# A minibinder for the acyl carrier protein of Planctomycetota

Target: MKNPLVIEQELLEFVSQNADYTGEMDKTVDLIDESILDSLLVTDLALFIESSYGVTLGVGDISPGKMRSVERIAQLVCTKLEKAAKAA

Starting binder: SEEEIEELIEKFKVLYRILLRNVKSDEVRRRAIEAVKRILESDEYEELIEAFEDESIRFVLKFMAERRRRIRELVRRAEQ

The predicted pose of the binder on its target:
């Protein structure tokens, strides 16, 4: 299974490159309170996650708690990968 | 531009797919589809969105409403 720290770094780079945010981006920045996560970024992020990691996102995955920061998004991805590995 | 509008429409469809994936009941699914229809057809959808108990459904529907407003703005500007 891919290293969780590598996944987190990849997600951080994606968000940093695609967000309209001038502050310092790190894994704990609140993407919702800072108004960074909008309809465009959430869509691009979902597509990136599904294509990069081979997981499928449903409505339960797109919640304020799970999407609030890069750190939490990485946890979501790792959980999906663990579940996919067990189902195989 | 036409390319911008087409891209926003495709991204709206992505949100729709995510909204309906793994919805827990047929009744909630039907209500979610009706909310999307209301978003597409009018500006009078907020009460319908807020009626959902599921925080994730409300969250995704709000993104879809934002996307629809952006598409409408671009279409209006294209019409001059």
């Amino acid at each position: 299974m891919k290293n969780p720290l590598v996944i987190e770094q990849e997600l951080l780079e994606f968000v940093s490159q695609n967000a309209d945010y001038t502050g310092e981006m790190d894994k704990t920045v609140d993407l919702i309170d800072e108004s960074i996560l909008d309809s465009l970024l959430v869509t691009d992020l979902a597509l990136f996650i599904e294509s990069s990691y081979g997981v499928t996102l449903g409505v339960g995955d797109i919640s304020p708690g799970k999407m609030r920061s890069v750190e939490r998004i990485a946890q979501l991805v790792c959980t999906k990968l663990e579940k996919a590995a067990k189902a195989a | 531009s036409e390319e911008e509008i087409e891209e926003l429409i495709e991204k709206f469809k992505v949100l729709y797919r995510i909204l309906l994936r793994n919805v827990k009941s047929d009744e909630v699914r039907r209500r979610a589809i009706e909310a999307v229809k209301r978003i597409l057809e009018s500006d009078e959808y907020e009460e319908l969105i807020e009626a959902f108990e599921d925080e994730s459904i409300r969250f995704v529907l709000k993104f879809m409403a934002e996307r629809r407003r952006r598409i409408r703005e671009l279409v209006r500007r294209a019409e001059q």

All structures and outcomes described here come from computational prediction, and none has been measured in an experiment.

## Binder helices 1 and 4 and the loop at position 21

The first candidate introduces Leu19Met + Arg21Ile + Glu66Leu into the starting binder, which serves as the template until something outperforms it. Leu19 grazes target Val59. Arg21 forms a salt bridge with target Glu50 and lies along Thr56 to Val59, while Glu66 hydrogen-bonds to the target's Ser39 backbone near Asp38. The combination is predicted to diminish binding sharply. No reliable complex emerges, and the loss cannot be assigned to any one mutation.

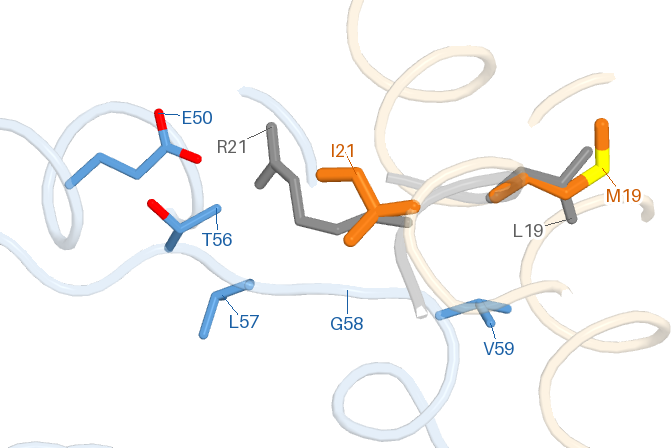
Arg21Ile and Leu19Met near target Glu50 and Thr56 to Val59, with old side chains gray, new ones orange and target residues blue. Each close-up shows one of several predicted models, with close polar atoms joined by dashes; only those that persist from model to model count as bonds in the text.

Phe63Glu replaces a helix 4 ring that rests against target Leu37, Asp38, Ser39 and Val42. A large reduction in affinity is expected. The binder has no dependable placement, probably because a carboxylate suits neither the nonpolar side chains nor the negative charge of Asp38.

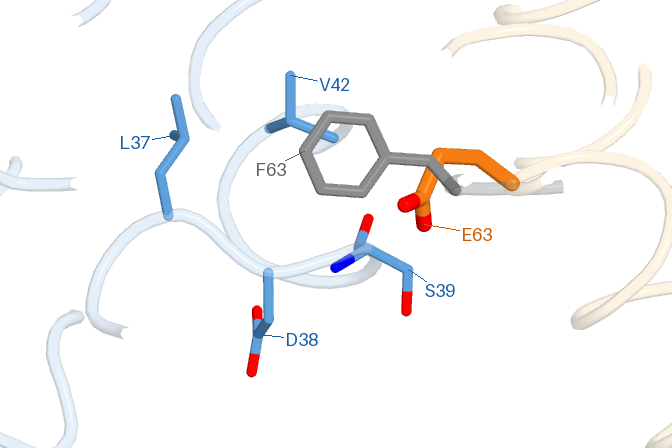
Phe63Glu beside target Leu37, Asp38, Ser39 and Val42.

Glu6Arg reverses a charge on helix 1, at a position without lasting target contact. Predicted binding is essentially unchanged. The arginine also stays clear of the target, and the template keeps Glu6.

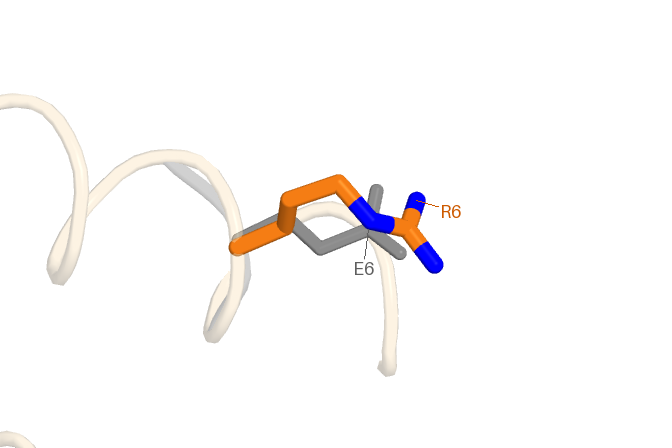
Glu6Arg, with no target residue close enough to draw.

Phe59Leu alters a helix 4 residue nestled among target Ile32, Ile62, Ser63, Pro64 and Met67. Affinity is expected to hold steady, so Phe59 stays. Leucine loses Ile32 and Met67 but still covers Ile62 to Pro64, which may be the essential part of this patch.

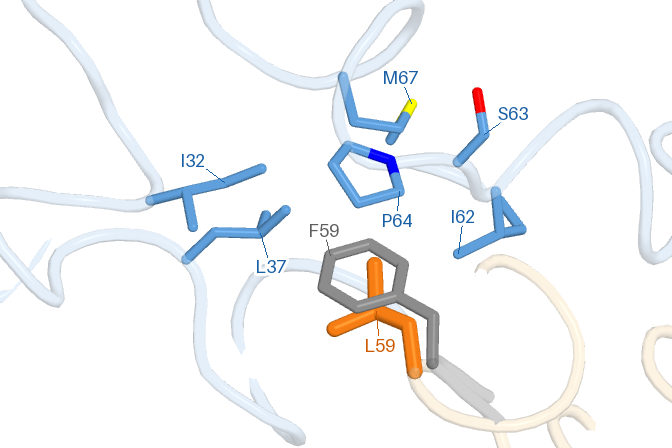
Phe59Leu among target Ile32, Leu37, Ile62, Ser63, Pro64 and Met67.

Leu15Ala shortens a helix 1 side chain that only brushes target Val42 and Thr43. It is predicted to diminish binding greatly, and the complex becomes uncertain. Such light contacts hardly explain this; leucine may also support the binder's own helix packing.

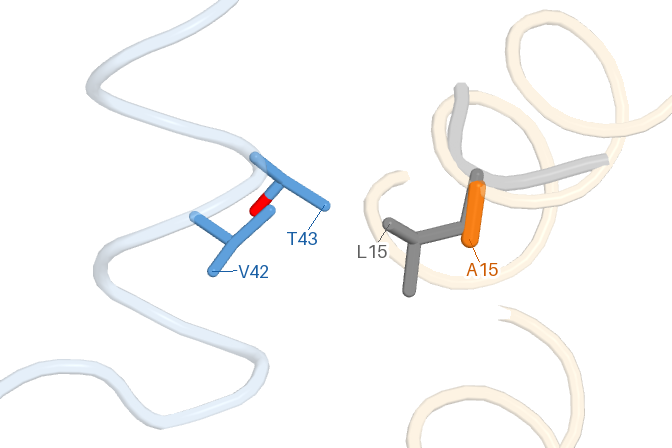
Leu15Ala near target Val42 and Thr43.

## Around target Ser39 and Leu40

In Glu66Gln + Arg68Met + Ala78His, only Glu66 has steady target contact, bonding to the Ser39 backbone close to Asp38. This candidate is expected to enhance affinity and becomes the template. Gln66 keeps the hydrogen bond without the negative charge, while Met68 and His78 make no lasting contact. Relief of repulsion from Asp38 is plausible, although no mutation is tested alone.

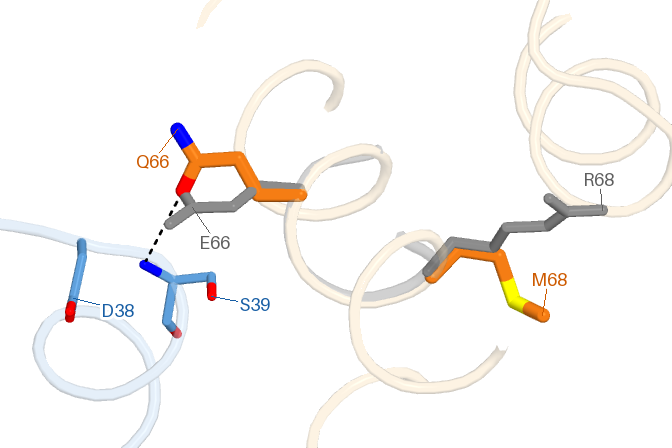
Glu66Gln and Arg68Met, with target Asp38 and Ser39.

Next comes Leu15Phe + Arg17Ala + Arg21Ile. Leu15 lightly touches target Ser39, Val42 and Thr43, Arg17 skims Leu47 and Glu50, and Arg21 pairs with Glu50 and follows the neighboring loop. Predicted binding is severely diminished, with no trustworthy arrangement of the complex. Crowding at position 15 or the loss of both arginines near Glu50 could contribute, but their effects cannot be separated.

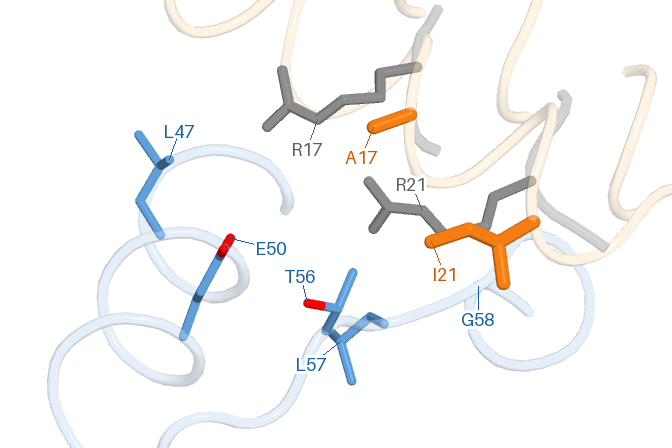
Arg21Ile and Arg17Ala near target Leu47, Glu50, Thr56, Leu57 and Gly58.

Leu8His changes a helix 1 residue just within reach of target Leu40. The mutation is predicted to boost binding and joins the template. Histidine's own contact remains light, but binder Lys11 now meets Leu40, and binder Arg67 loses its bond to the Ser39 backbone. The benefit may come from a small adjustment of neighboring residues.

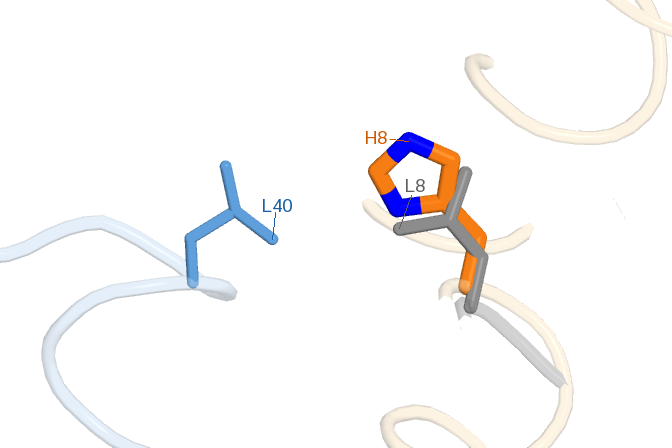
Leu8His beside target Leu40.

## The binder's nonpolar face and its edges

Leu15Val revisits the leucine lying near target Ser39, Val42 and Thr43. Affinity is expected to fall steeply. Valine grazes only Thr43, and a new contact between binder Val60 and target Val59 does not compensate. As with alanine, a shorter side chain may leave this space underfilled.

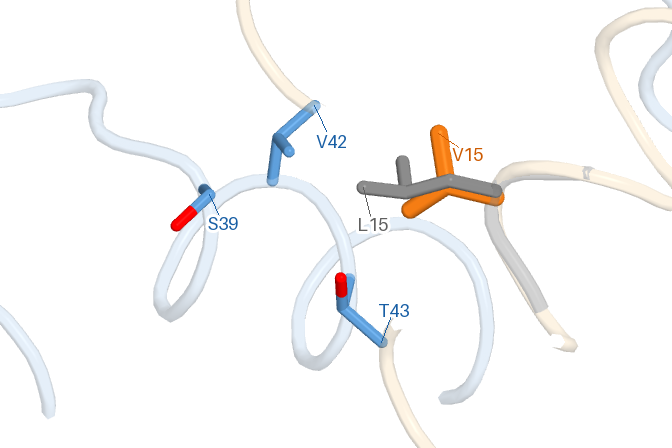
Leu15Val near target Ser39, Val42 and Thr43.

Ser56Asn enlarges a small helix 4 residue sitting against target Val59 and Ser63. The prediction is diminished binding, even though asparagine keeps both contacts and adds a hydrogen bond to the target's Gly60 backbone. That bond may not repay the cost of accommodating and desolvating a larger polar group.

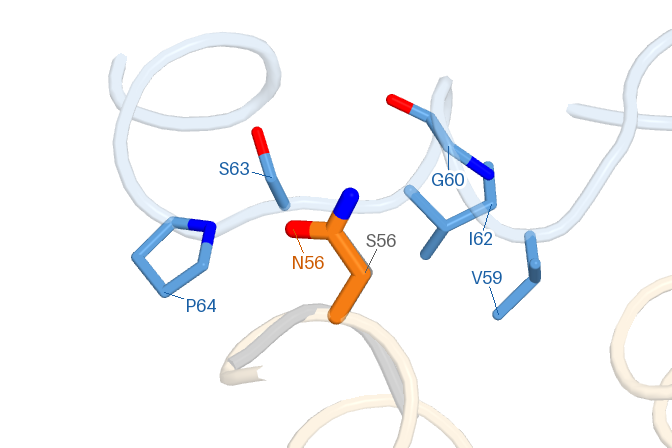
Ser56Asn beside target Val59, Gly60, Ile62, Ser63 and Pro64.

Glu55Phe + Val60Ile + Phe63His changes residues that contact, respectively, target Pro64, Ile62 and the patch formed by Leu37 to Ser39 with Val42. Together they are expected to reduce affinity drastically. The binder cannot be placed reliably; extra bulk or a more polar ring could be responsible.

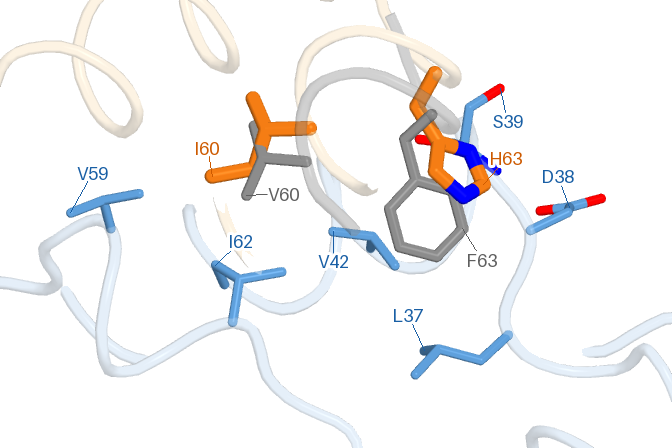
Phe63His and Val60Ile near target Leu37, Asp38, Ser39, Val42, Val59 and Ile62.

Leu19Ala trims a helix 1 residue in marginal contact with target Val59. This is predicted to diminish binding. Alanine still grazes Val59, so the contacts offer little explanation, though lost nonpolar packing within the binder is possible.

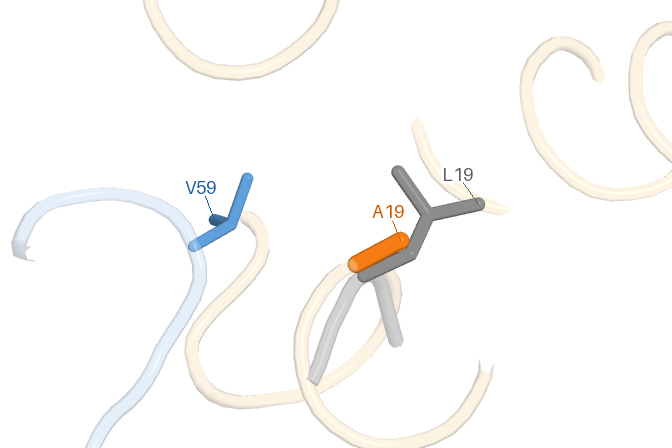
Leu19Ala near target Val59.

Phe59Val returns to the ring that spans target Ile32, Ile62 to Pro64, and Met67. Expected affinity is greatly reduced. Valine retains only a faint touch on Ile62. Since leucine is tolerated here, the likely problem is insufficient reach, perhaps compounded by valine's weaker preference for helices.

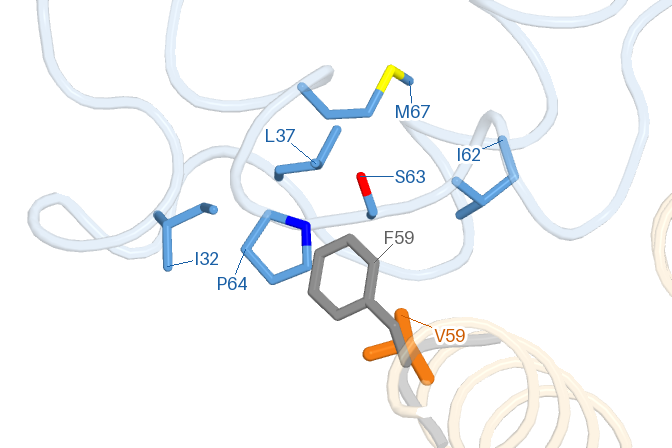
Phe59Val among target Ile32, Leu37, Ile62, Ser63, Pro64 and Met67.

With Val60Tyr, a large aromatic side chain replaces the compact one resting on target Ile62. Binding is predicted to diminish dramatically. No convincing complex forms in the model, suggesting too little room for tyrosine.

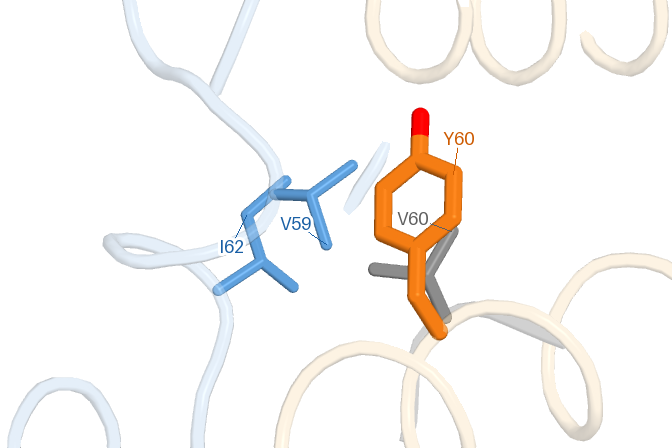
Val60Tyr beside target Val59 and Ile62.

## Helix 4 along the target loops

Arg67Gln removes the charge from a residue that hydrogen-bonds to target Ser39 and leans on both Ser39 and Leu40. It is expected to enhance affinity and is carried into the template. Glutamine keeps the Ser39 interactions, and binder Arg70 now forms a salt bridge with Asp38, bonds to Ser39 and contacts Leu40, which binder Lys11 releases. The shorter, neutral side chain may make room for a better-placed arginine.

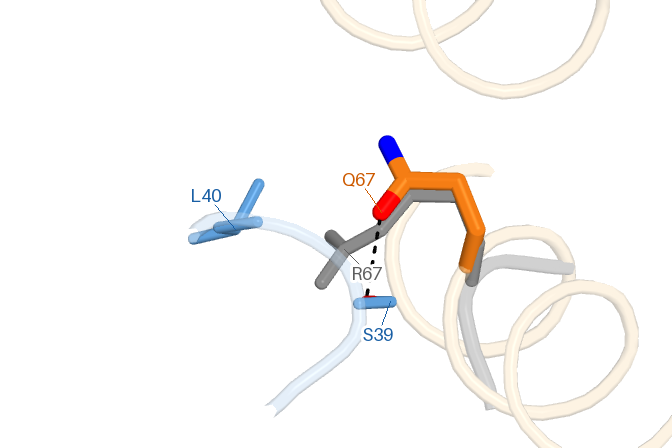
Arg67Gln beside target Ser39 and Leu40.

Phe63His now appears alone, replacing the ring against target Leu37, Asp38, Ser39 and Val42. The model predicts strongly diminished binding. Histidine gains a hydrogen bond to the Ser39 backbone but loses Leu37. Binder Gln66 also gives up its bonds to Ser39, and binder Phe59 loses target Met67. Taken with the glutamate result, this suggests that position 63 needs a large nonpolar surface.

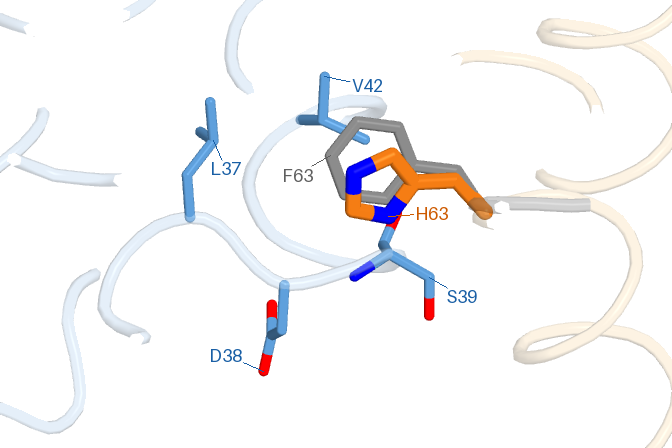
Phe63His beside target Leu37, Asp38, Ser39 and Val42.

Phe59Met puts a flexible chain in place of the ring contacting target Ile32, Ile62 to Pro64, and Met67. Little change in affinity is expected, and the template retains phenylalanine. Methionine keeps all these partners except Met67, while binder Leu15 settles against Thr43 and binder Phe63 against Ile62. Nonpolar reach seems to matter more here than aromaticity.

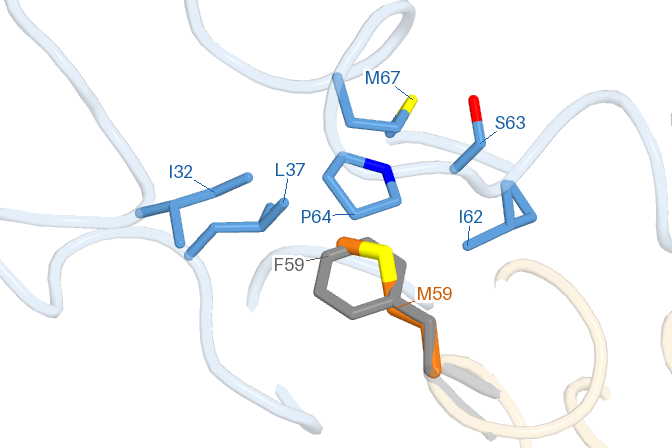
Phe59Met among target Ile32, Leu37, Ile62, Ser63, Pro64 and Met67.

## The binder beside target Val59

Arg21Gly deletes a loop side chain that, in this template, lies against target Thr56 and Gly58 and no longer pairs with Glu50. Its backbone hydrogen-bonds to that of target Val59. Predicted binding stays about level, and Arg21 remains. Glycine preserves the backbone bond, so the side chain appears dispensable in this setting.

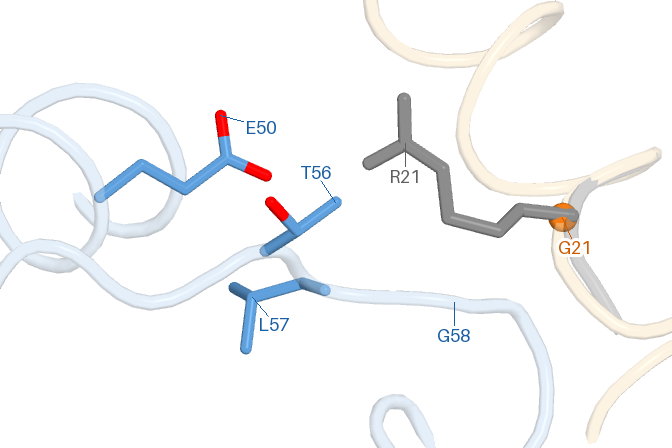
Arg21Gly near target Glu50, Thr56, Leu57 and Gly58.

Leu19Arg places a charge where leucine just reaches target Val59. A major reduction in affinity is expected, and the binder's position becomes uncertain. Alanine also fares poorly here, so this site probably needs leucine's nonpolar bulk, with a long, charged substitute especially disruptive.

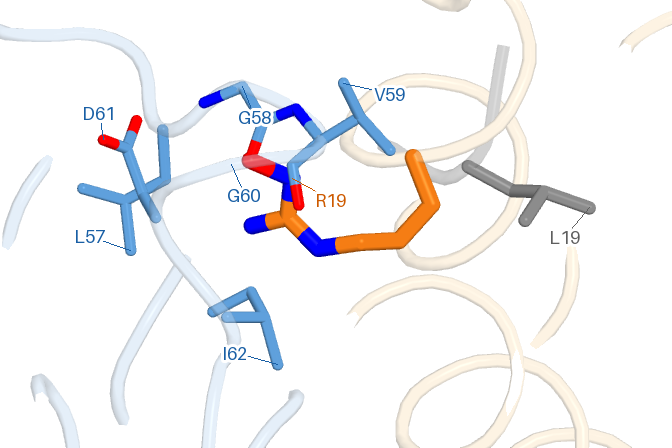
Leu19Arg near target Leu57 to Ile62.

## What this target wants from a binder

The best design carries Leu8His + Glu66Gln + Arg67Gln + Arg68Met + Ala78His. Its interface is modelled with confidence, and it is expected to enhance affinity greatly over the starting binder.

Final binder: SEEEIEEHIEKFKVLYRILLRNVKSDEVRRRAIEAVKRILESDEYEELIEAFEDESIRFVLKFMAQQMRRIRELVRRHEQ

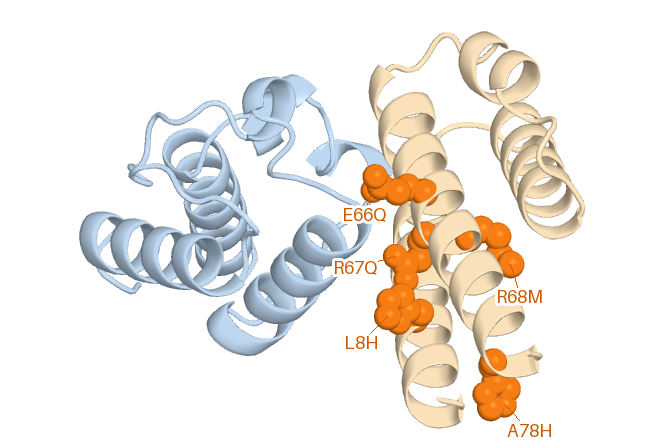
The final complex, with the target pale blue, the binder pale orange and side chains that differ from the start as orange spheres.

The predictions favor a closely fitted nonpolar face on helix 4. Binder position 63 prefers phenylalanine against target Leu37 and Val42. Position 59 accepts phenylalanine, leucine or methionine over target Ile62 to Pro64, and the compact Val60 and Ser56 do better than the larger replacements tried alone. On helix 1, Leu15 and Leu19 are favored despite their light target contacts.

Around target Asp38, Ser39 and Leu40, the predictions favor neutral hydrogen-bonding glutamines at binder positions 66 and 67, with Arg70 supplying the positive charge and His8 beside Leu40. The Gln66 preference is less certain because it arrives with other mutations. Binder Lys11 pairs with target Asp44, Val14 covers Thr43 and Leu47, and the backbones of Ile18 and Arg21 bond to target Val59, although positions 11, 14 and 18 are never varied.

The changes predicted to cost binding are polar or charged residues at binder position 63, short side chains at 15 or 59, alanine or arginine at 19, and added bulk at 56 or 60. An extra hydrogen bond does not appear to make up for a poorer fit.